The site considered here, on a bacterial mRNA interferase toxin of the RelE/StbE family, poses a problem of mixed chemistry. Its helices expose aromatic and aliphatic side chains among glutamates and lysines, with arginines close by. An antibody has to cover the nonpolar surface without burying any charge next to the wrong partner. Every structure and binding effect described here is computed, and none is measured.

Target sequence: MNYKLEFRNGIKKDFISVGKQEAIKIKKYLDKFALAFCNEYEKELLKSKKIKPLKGKFKGLYRIRLRTFRVIYEKKEDYLIILVLRIGHRKSVYR

Starting antibody Fv: VH: QVQLTESGPGLVAPSQSLSITCTVSGFSLKDSNVHWVRQPPGKGLEWLVVIYTSGAEVYNSALKSRLSISKDNSKSQVFLKMNSLQTDDTAMYYCARFLELYYWGQGTTLTVSS VL: DIELTQSPATLSVTPGDSVSLSCRASQSVDEDVHWYQQKSHESPRLLIKYPTMQTSGIPSRFSGSGSGTDFTLSINSVETEDFGMYFCQQDEDFEPTFGGGTKLEIK

Folding the sequences together gives this model.
């Protein structure tokens, strides 16, 4: 299994809003997240609530908990893609 | 019945290379990431490298120039190679899974001595 | 690299004592910390994952707490089988690092 990391058009605005130093750390984390992603790892991340499935208007999406930040992604299983949709602080990312 | 078993040369001369094998059973290397960790005698644990299910490799930055990792999914084996061995590379070498069911092999001792 | 500092380095106790072992991270590791026990001549054994989640078969006298940078492993009423080394480990950034360990020994 080899998931590729992809980003939604316009994600650059999210990276700018979190600041340069944090954006570098978040991008590095996401690159490694996609490389490590497998069924066993996903199950562990769900148990620890490092990731969780979202509900309501975000149904079908997941969020990663990353210190004070959140990353919202779609797992495109048929294409083996982790599509990042939003990056932001906890209170603002669900907007 | 997940098992990881390390095998290696035991004793190696300085400046030579280490080659050790981790043989796994009870899970597929297509589904799990595998790590190498070492422990010098009487000391703590030092993470060395991971090979992901994709085949991608991430190394401890301090040792990256001397390490390589590979795997053979069909043989259920992971291979660690370390070049330019010195006496301070003497350690127990473990392969391990850190994820949902944390499993460690029994380890294999490497002694680097002339 | 994220450094983990464990204290004390050695803890000498009598069976029946209760103890706390400290692990401090050089930067926030969220809740991505795990605790291992290693007895003499054995591989490490996972005790607790994600500060508070006991693994199967671990006695209830072991508990963990913490988040961010400060983490604690507590052993309520130490038993003779508990003597050995204890390590904390983080994997928040996918490059695991271990603390230097705390040796729990009989007084």
């Amino acid at each position: 299994m080899n998931y590729k990391l992809e980003f939604r058009n316009g994600i650059k605005k999210d990276f700018i809003s979190v600041g340069k130093q944090e954006a570098i750390k978040i991008k590095k984390y996401l690159d490694k997240f996609a490389l490590a992603f497998c069924n066993e790892y996903e199950k562990e991340l769900l148990k620890s609530k490092k990731i969780k499935p979202l509900k309501g208007k975000f149904k079908g999406l997941y969020r990663i908990r990353l210190r004070t930040f959140r990353v919202i992604y779609e797992k495109k299983e048929d294409y083996l893609i982790i599509l990042v949709l939003r990056i932001g602080h906890r209170k603002s990312v669900y907007r | 019945q997940v098992q990881l078993t390390e095998s290696g040369p035991g004793l190696v001369a300085p400046s030579q290379s280490l080659s050790i094998t981790c043989t796994v059973s009870g899970f597929s290397l297509k589904d799990s990431n595998v790590h190498w960790v070492r422990q010098p005698p009487g000391k703590g644990l030092e993470w060395l490298v991971v090979i992901y299910t994709s085949g991608a490799e991430v190394y401890n930055s301090a040792l990256k120039s001397r390490l390589s990792i590979s795997k053979d999914n069909s043989k259920s084996q992971v291979f660690l190679k370390m070049n330019s061995l010195q006496t301070d590379d003497t350690a127990m070498y473990y392969c391990a899974r850190f994820l949902e069911l944390y499993y460690w092999g029994q380890g294999t001792t490497l002694t680097v001595s002339s | 690299d994220i450094e983990l500092t464990q204290s004390p380095a050695t803890l000498s106790v009598t069976p029946g004592d209760s103890v706390s072992l400290s692990c401090r991270a050089s930067q926030s590791v969220d809740e991505d910390v795990h605790w291992y026990q290693q007895k003499s001549h054995e591989s490490p054994r996972l005790l607790i994952k994600y500060p508070t989640m006991q693994t199967s078969g671990i006695p209830s006298r072991f508990s963990g707490s913490g988040s961010g940078t400060d983490f604690t492993l507590s052993i309520n009423s130490v038993e003779t089988e508990d003597f050995g080394m204890y390590f904390c480990q983080q994997d928040e950034d996918f490059e695991p690092t271990f603390g230097g360990g705390t040796k729990l020994e009989i007084k």

Residues are numbered sequentially along each chain, not by an antibody convention. Antibody residues are marked heavy-chain or light-chain, and all others belong to the target.

In the starting model, the heavy chain lies against L35, A36, E40 and Y41. Light-chain F94 sits among Y29, K32, F33, A36 and Y41, while light-chain carboxylates pair with K32, K50, R65 and R67. Each step mutates the working design, the best so far, and is judged against it.

The first step combines heavy-chain S32M with light-chain D32N and D93E. The serine hydrogen-bonds to E40, light-chain D32 forms a salt bridge with K50, and light-chain D93 only grazes K32. Predicted binding is much weaker, and the mutations are dropped. No reliable pose emerges. Losing a hydroxyl and a charge that both had partners may be responsible, but the three effects cannot be separated.

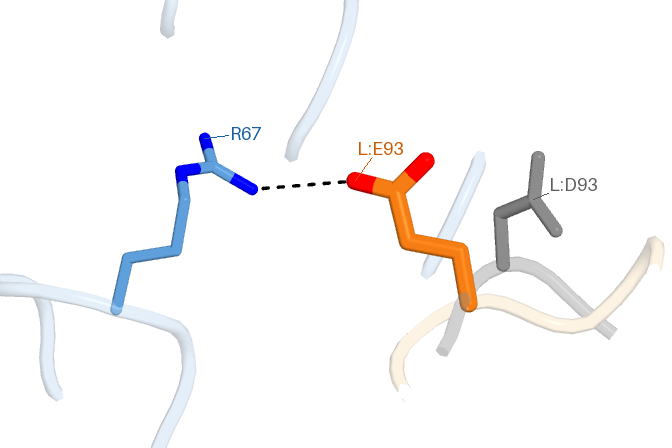
Light-chain D93E is shown with R67, with the old side chain gray, the new one orange and target residues blue, as in all the close-ups. These views use one predicted model apiece and draw its polar contacts as dashes; the discussion ignores those that don't recur across predictions.

Next comes light-chain E31T in CDR-L1, where the glutamate makes only marginal contact with R65. Predicted binding is improved, and the variant becomes the working design. The threonine hydrogen-bonds to R65. A short side chain that holds its hydroxyl in place probably serves better here than a flexible carboxylate that hardly engages the arginine.

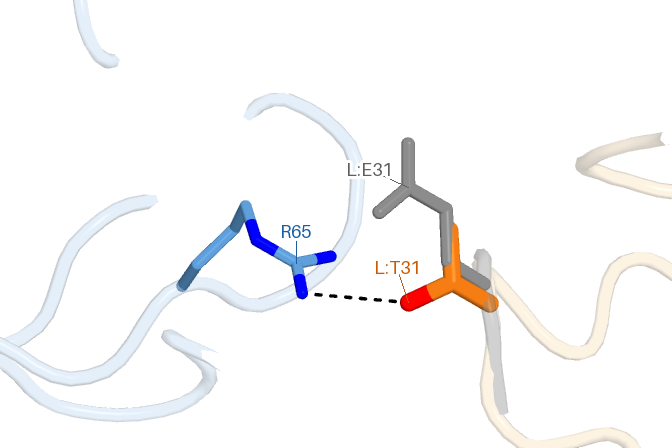
Light-chain E31T is shown with R65.

In CDR-H3, heavy-chain R97Y is paired with E100V. In the current model the arginine just brushes E40, and the glutamate sits near that same residue, like charge beside like. The pair is expected to hurt binding and is not kept. The tyrosine also scarcely reaches E40, and the valine finds no lasting contact. Any relief of repulsion may be outweighed by losing a positive charge near E40.

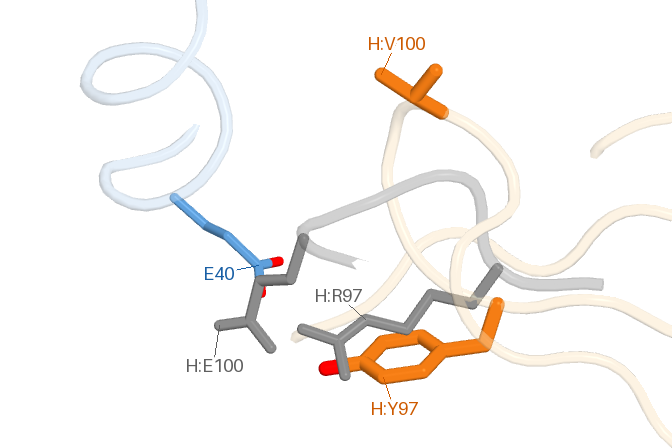
Heavy-chain R97Y and E100V are shown with E40, the old antibody overlaid on the new pose.

Step four makes heavy-chain Y52R and R97Q together with light-chain Y50T. Heavy-chain Y52 rests on L35 and A36, heavy-chain R97 lightly touches E40, and light-chain Y50 lies against E44 and S48. Predicted binding is sharply reduced, so the working design stands. The variant cannot be placed with confidence. Two packing rings vanish at once, and one gives way to a charge that would plausibly face nonpolar surface.

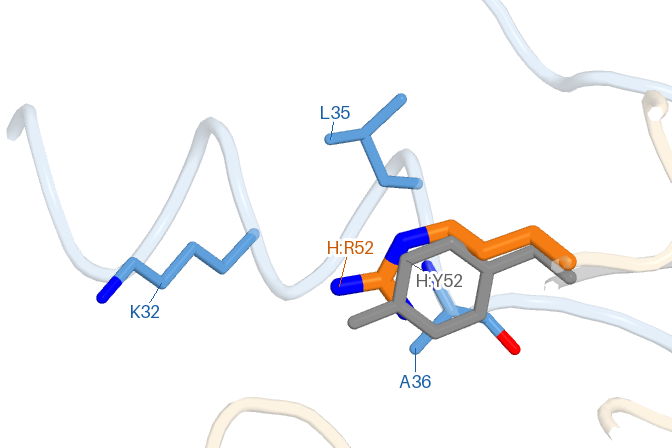
Heavy-chain Y52R is shown on the earlier pose with K32, L35 and A36.

Heavy-chain T53G and S54N, in CDR-H2, are then tried with light-chain D32S. The old residues pack on C38, pack on N2 and pair with K50, respectively. Predicted binding is stronger, and all three are carried forward. The asparagine still packs on N2 and adds a hydrogen bond to it through its own backbone, perhaps because the neighboring glycine, which barely meets N2, lets the loop adjust. Light-chain S32 has no steady partner, but light-chain E92 takes up a salt bridge with K50. The gain comes despite lost packing on E44 and a lost hydrogen bond from light-chain D30 to the R67 backbone, and no single mutation can be credited.

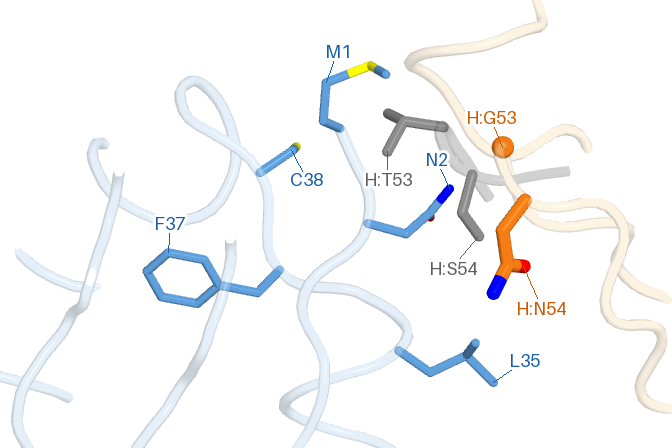
Heavy-chain T53G and S54N are shown with M1, N2, L35, F37 and C38.

Step six brings heavy-chain N54T with light-chain D93N and F94W. The asparagine contacts N2, the aspartate grazes K32, and the phenylalanine fills the hollow formed by Y29, K32, F33, A36 and Y41. These mutations are expected to hurt considerably and are discarded. The threonine keeps the packing on N2 but loses the backbone hydrogen bond, while the other two touch the same residues as before. Tryptophan may crowd the hollow, although the contacts alone do not explain so large a drop.

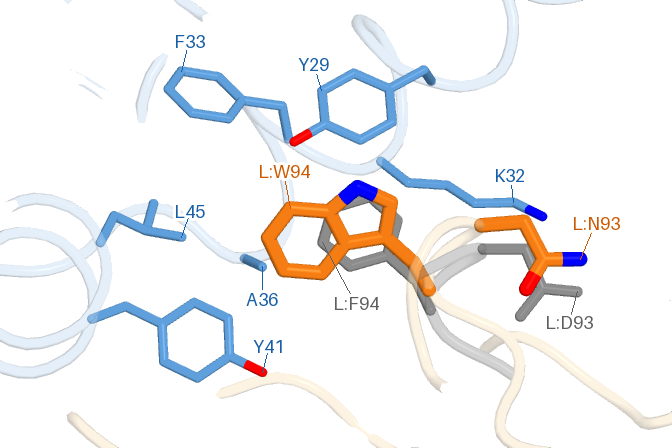
Light-chain F94W and D93N are shown with Y29, K32, F33, A36, Y41 and L45.

Light-chain Y50L alters a single CDR-L2 residue, the tyrosine that now packs on S48. Predicted binding is greatly reduced, and the tyrosine stays. The model finds no dependable pose. Nonpolar bulk alone seems insufficient here, since leucine lacks the flat ring, its reach and its hydroxyl.

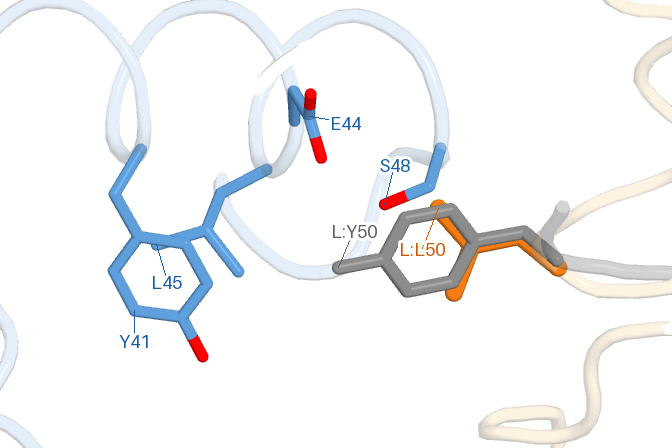
Light-chain Y50L is shown on the earlier pose with Y41, E44, L45 and S48.

The next step joins heavy-chain Y102N to light-chain M53L and E92D. The tyrosine has no stable target contact, the methionine lies against K47, and the glutamate pairs with K50. Predicted binding is far weaker, and none is retained. With the pose uncertain, the cause is open. A shorter acid might fail to reach K50, but either other mutation could be enough.

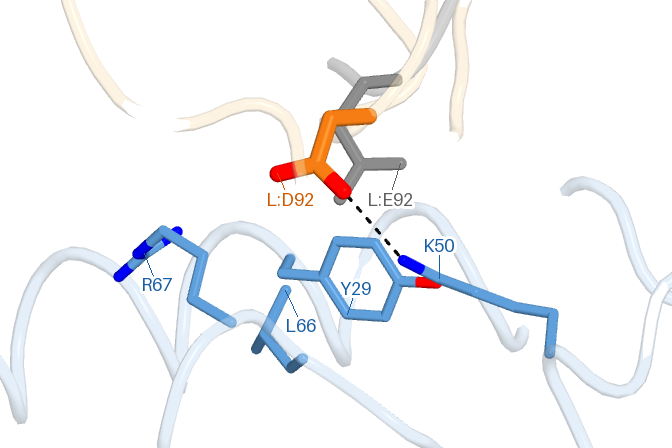
Light-chain E92D is shown with Y29, K50, L66 and R67.

Light-chain Y50K replaces the ring on S48 with a flexible positive side chain. Predicted binding is again heavily reduced, leaving the working design as it was. No convincing pose forms. Although E44 is a possible partner, lysine probably cannot replace the ring's packing, and it would also sit near K50.

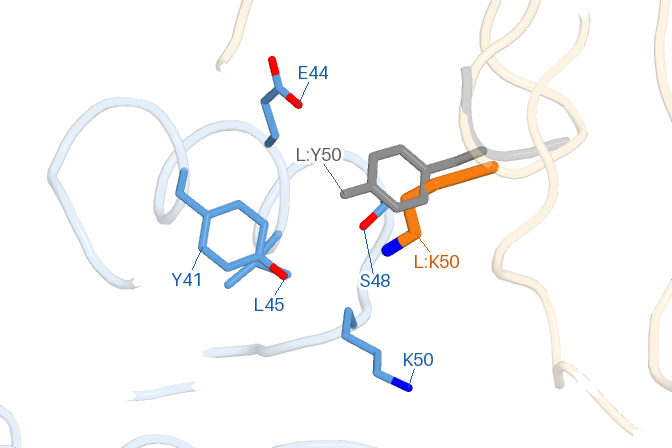
Light-chain Y50K is shown on the earlier pose with Y41, E44, L45, S48 and K50.

Step ten combines heavy-chain Y52I and E100K with light-chain Y50H. Heavy-chain Y52 covers L35 and A36, heavy-chain E100 presses against the like-charged E40, and light-chain Y50 contacts S48. The set is expected to hurt badly and is rejected. There is no trustworthy pose to inspect. A lysine facing E40 looks attractive, but any benefit may be hidden by the loss of both tyrosines.

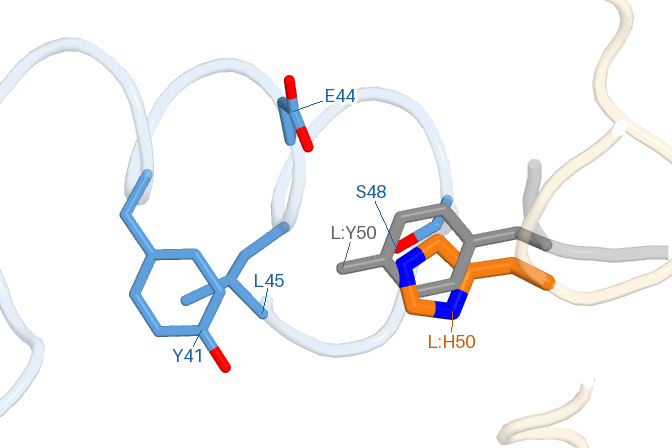
Light-chain Y50H is shown on the earlier pose with Y41, E44, L45 and S48.

Heavy-chain L99I is next paired with light-chain Y50G. The leucine packs on Y41 and the tyrosine on S48. Predicted binding is much weaker, and both are set aside. Isoleucine still meets Y41, but glycine holds no contact, and light-chain M53 loses K47. The missing ring is the likelier cause, in line with the other replacements at that position.

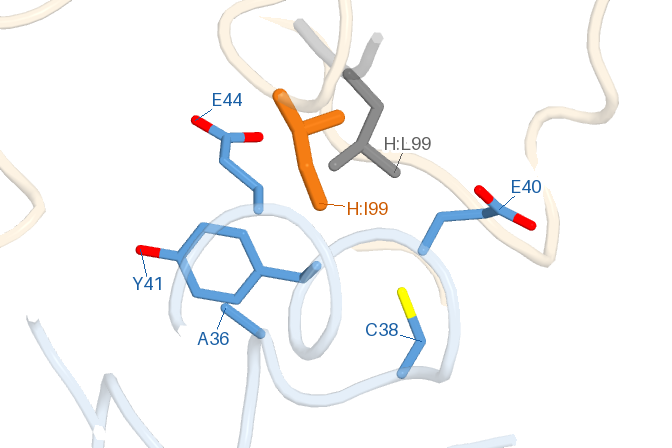
Heavy-chain L99I is shown with A36, C38, E40, Y41 and E44.

Step twelve makes heavy-chain R97E with light-chain T31I and E92L. In the working design these positions supply a salt bridge with E40, a hydrogen bond to R65 and a salt bridge with K50. Predicted binding is steeply reduced, so nothing is carried forward. The complex has no well-defined pose. The likely reason is that three polar interactions go together, with an acid now placed near E40.

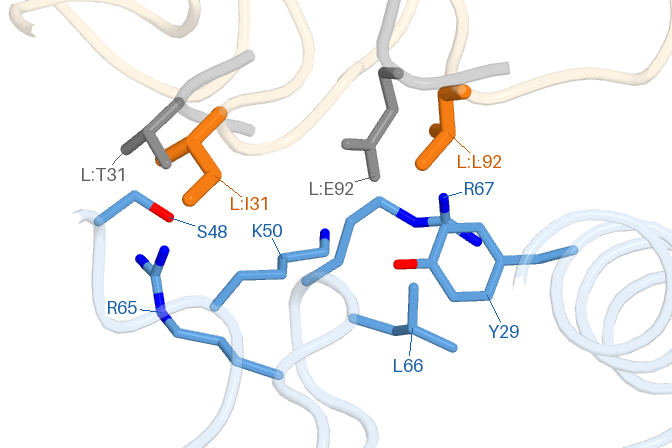
Light-chain T31I and E92L are shown with Y29, S48, K50, R65, L66 and R67.

Heavy-chain Y102N returns, now with light-chain F94Y. The tyrosine has no steady target partner, whereas the phenylalanine occupies the hollow by Y29 and F33. The combination is expected to hurt a great deal and is dropped. The pose shifts, leaving light-chain Y94 against only K32 and the new asparagine grazing E44. Light-chain E95 loses its salt bridge with K32, and new packing by heavy-chain F98 on E40 and E44 does not compensate. A hydroxyl may suit the hollow poorly, but the heavy-chain mutation could also drive the shift.

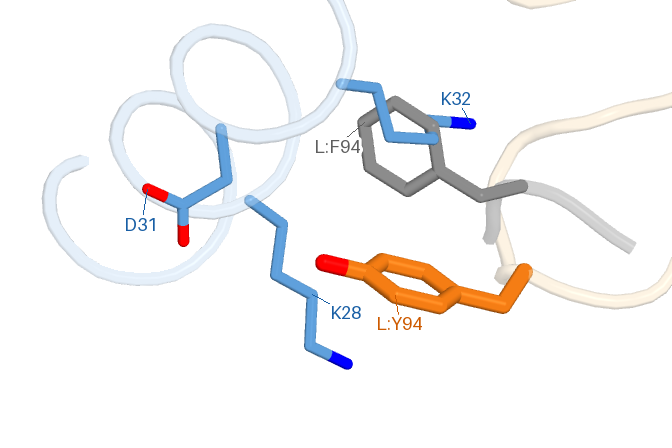
Light-chain F94Y is shown with K28, D31 and K32, the old antibody overlaid on the new pose.

Heavy-chain Y52M acts alone on the ring that covers L35 and A36. Predicted binding is far weaker, and the tyrosine is retained. Methionine reaches both residues, yet the antibody moves. Heavy-chain S32 gains a hydrogen bond to E40, but heavy-chain L99 leaves Y41 and light-chain D30 parts from K50. The rigid ring may therefore help orient the whole interface.

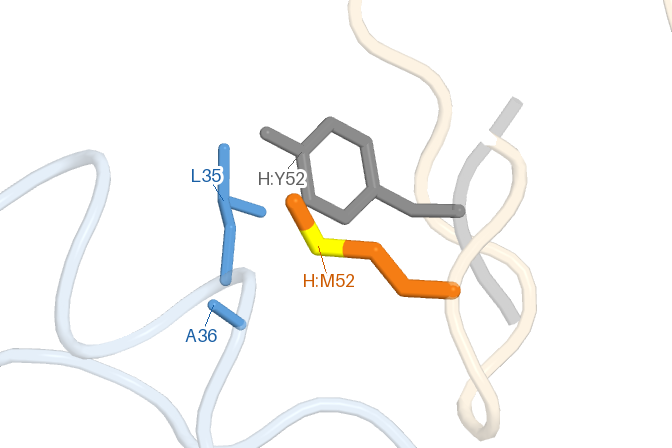
Heavy-chain Y52M is shown with L35 and A36.

Step fifteen pairs heavy-chain Y102R with light-chain S28T. The tyrosine makes no consistent target contact, and the serine barely meets R67. Predicted binding is reduced, and the pair is not adopted. Threonine now packs on R67, while the new arginine finds no partner, so the contacts offer no explanation for the loss.

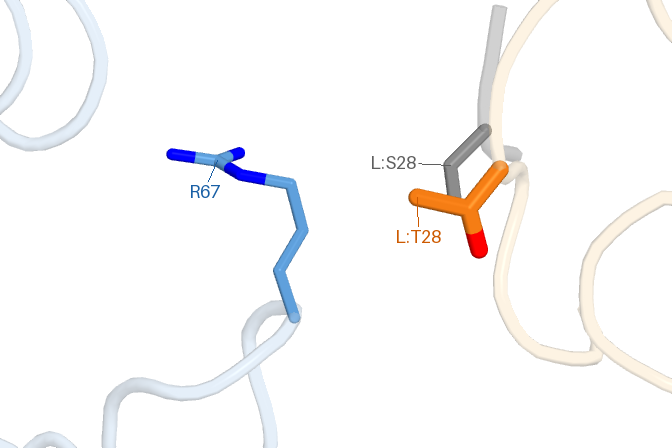
Light-chain S28T is shown with R67.

Heavy-chain Y102N is then made by itself, at that same position without a steady target contact. Predicted binding is greatly reduced, and the tyrosine remains. No reliable pose is found. The ring may support CDR-H3 or the pairing of the two chains. This mutation could thus account for both earlier losses that included it, which weakens the case against its companions.

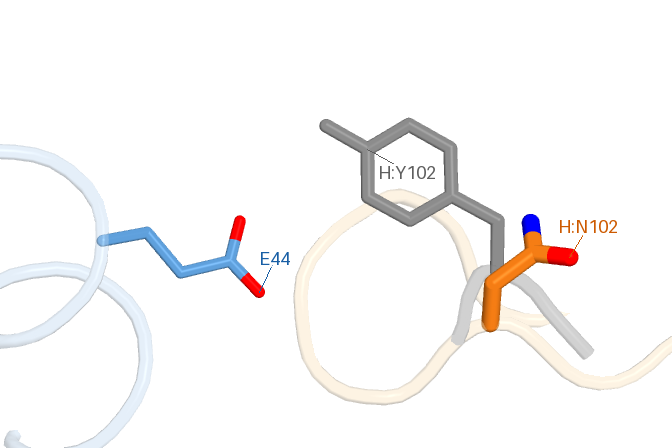
Heavy-chain Y102N is shown on the earlier pose with E44.

Light-chain S32D, which restores the original aspartate, is combined with light-chain E92F. The serine has no lasting contact, and the glutamate pairs with K50. Predicted binding is improved, giving a new working design. The aspartate takes over the salt bridge with K50, and the phenylalanine packs on L66 and R67. Light-chain Q27, S28 and D30 gain hydrogen bonds to R67, though the last loses its salt bridge with R65. The mutations may cooperate, one satisfying the lysine so that the other is free to cover nonpolar surface.

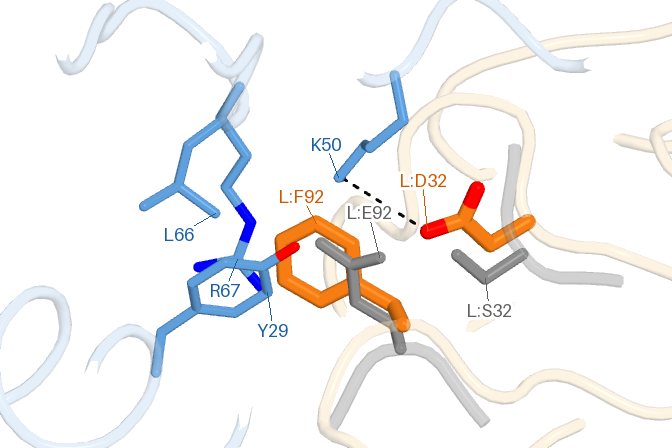
Light-chain E92F and S32D are shown with Y29, K50, L66 and R67.

Step eighteen combines heavy-chain L99H with light-chain Q27E and F94W. The leucine packs on E40 and Y41, the glutamine hydrogen-bonds to R67, and the phenylalanine sits in its hollow. Predicted binding is much weaker, and the mutations are discarded. Histidine keeps only Y41, and the glutamate fails to engage R67 despite its opposite charge. Tryptophan lies on K28, D31, K32 and L35 and hydrogen-bonds to the K28 backbone, while light-chain E95 loses K32. As in step six, the larger ring may fit the hollow poorly, but it is never tested alone.

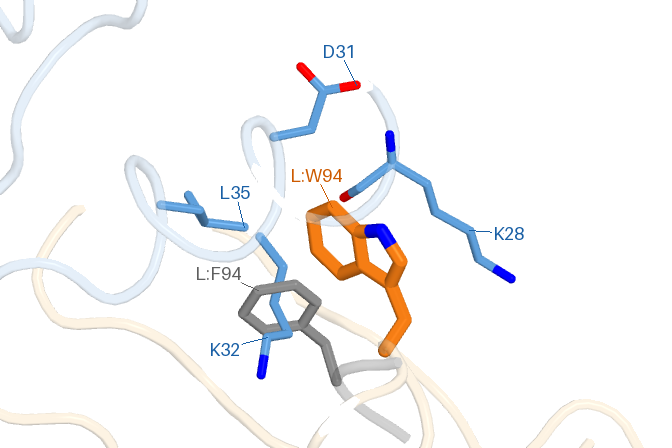
Light-chain F94W is shown with K28, D31, K32 and L35, the old antibody overlaid on the new pose.

The best design overall comes from step seventeen and carries heavy-chain T53G and S54N with light-chain E31T and E92F. Its predicted binding is far stronger than that of the starting antibody, and its interface is modelled with confidence.

Final design: VH: QVQLTESGPGLVAPSQSLSITCTVSGFSLKDSNVHWVRQPPGKGLEWLVVIYGNGAEVYNSALKSRLSISKDNSKSQVFLKMNSLQTDDTAMYYCARFLELYYWGQGTTLTVSS VL: DIELTQSPATLSVTPGDSVSLSCRASQSVDTDVHWYQQKSHESPRLLIKYPTMQTSGIPSRFSGSGSGTDFTLSINSVETEDFGMYFCQQDFDFEPTFGGGTKLEIK

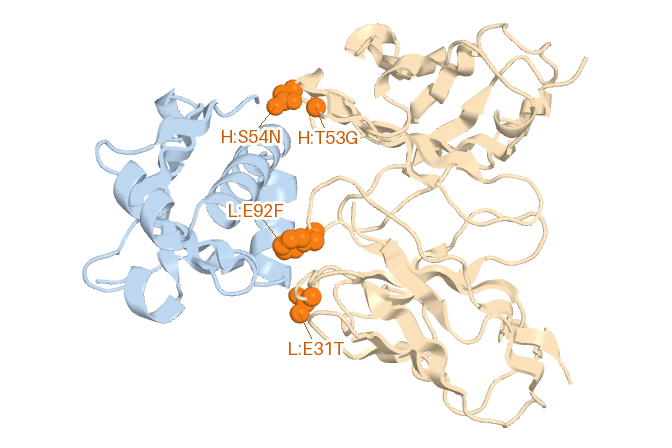
The final complex is shown with the target pale blue, the antibody pale orange and the side chains that differ from the start as orange spheres.

Against this target, the predictions favor an aromatic frame edged with well-placed polar groups. Single mutations support tyrosine at light-chain 50 against S48, at heavy-chain 52 against A36, and at heavy-chain 102 despite its lack of steady contact. Combined mutations suggest, less firmly, phenylalanine at light-chain 94 in the hollow by Y29, F33 and Y41, and at light-chain 92 over L66 and R67. Heavy-chain L99 adds nonpolar cover on Y41.

Around these, the favored design offers light-chain D30 and D32 to K50, light-chain E95 to K32, light-chain K49 to E44, and a short hydroxyl at light-chain 31 to R65. Heavy-chain G53 and N54 accommodate N2. The predictions argue against replacing the three tyrosines, enlarging light-chain F94, stripping several polar contacts at once, or assuming that an opposite charge will form a salt bridge merely by being nearby.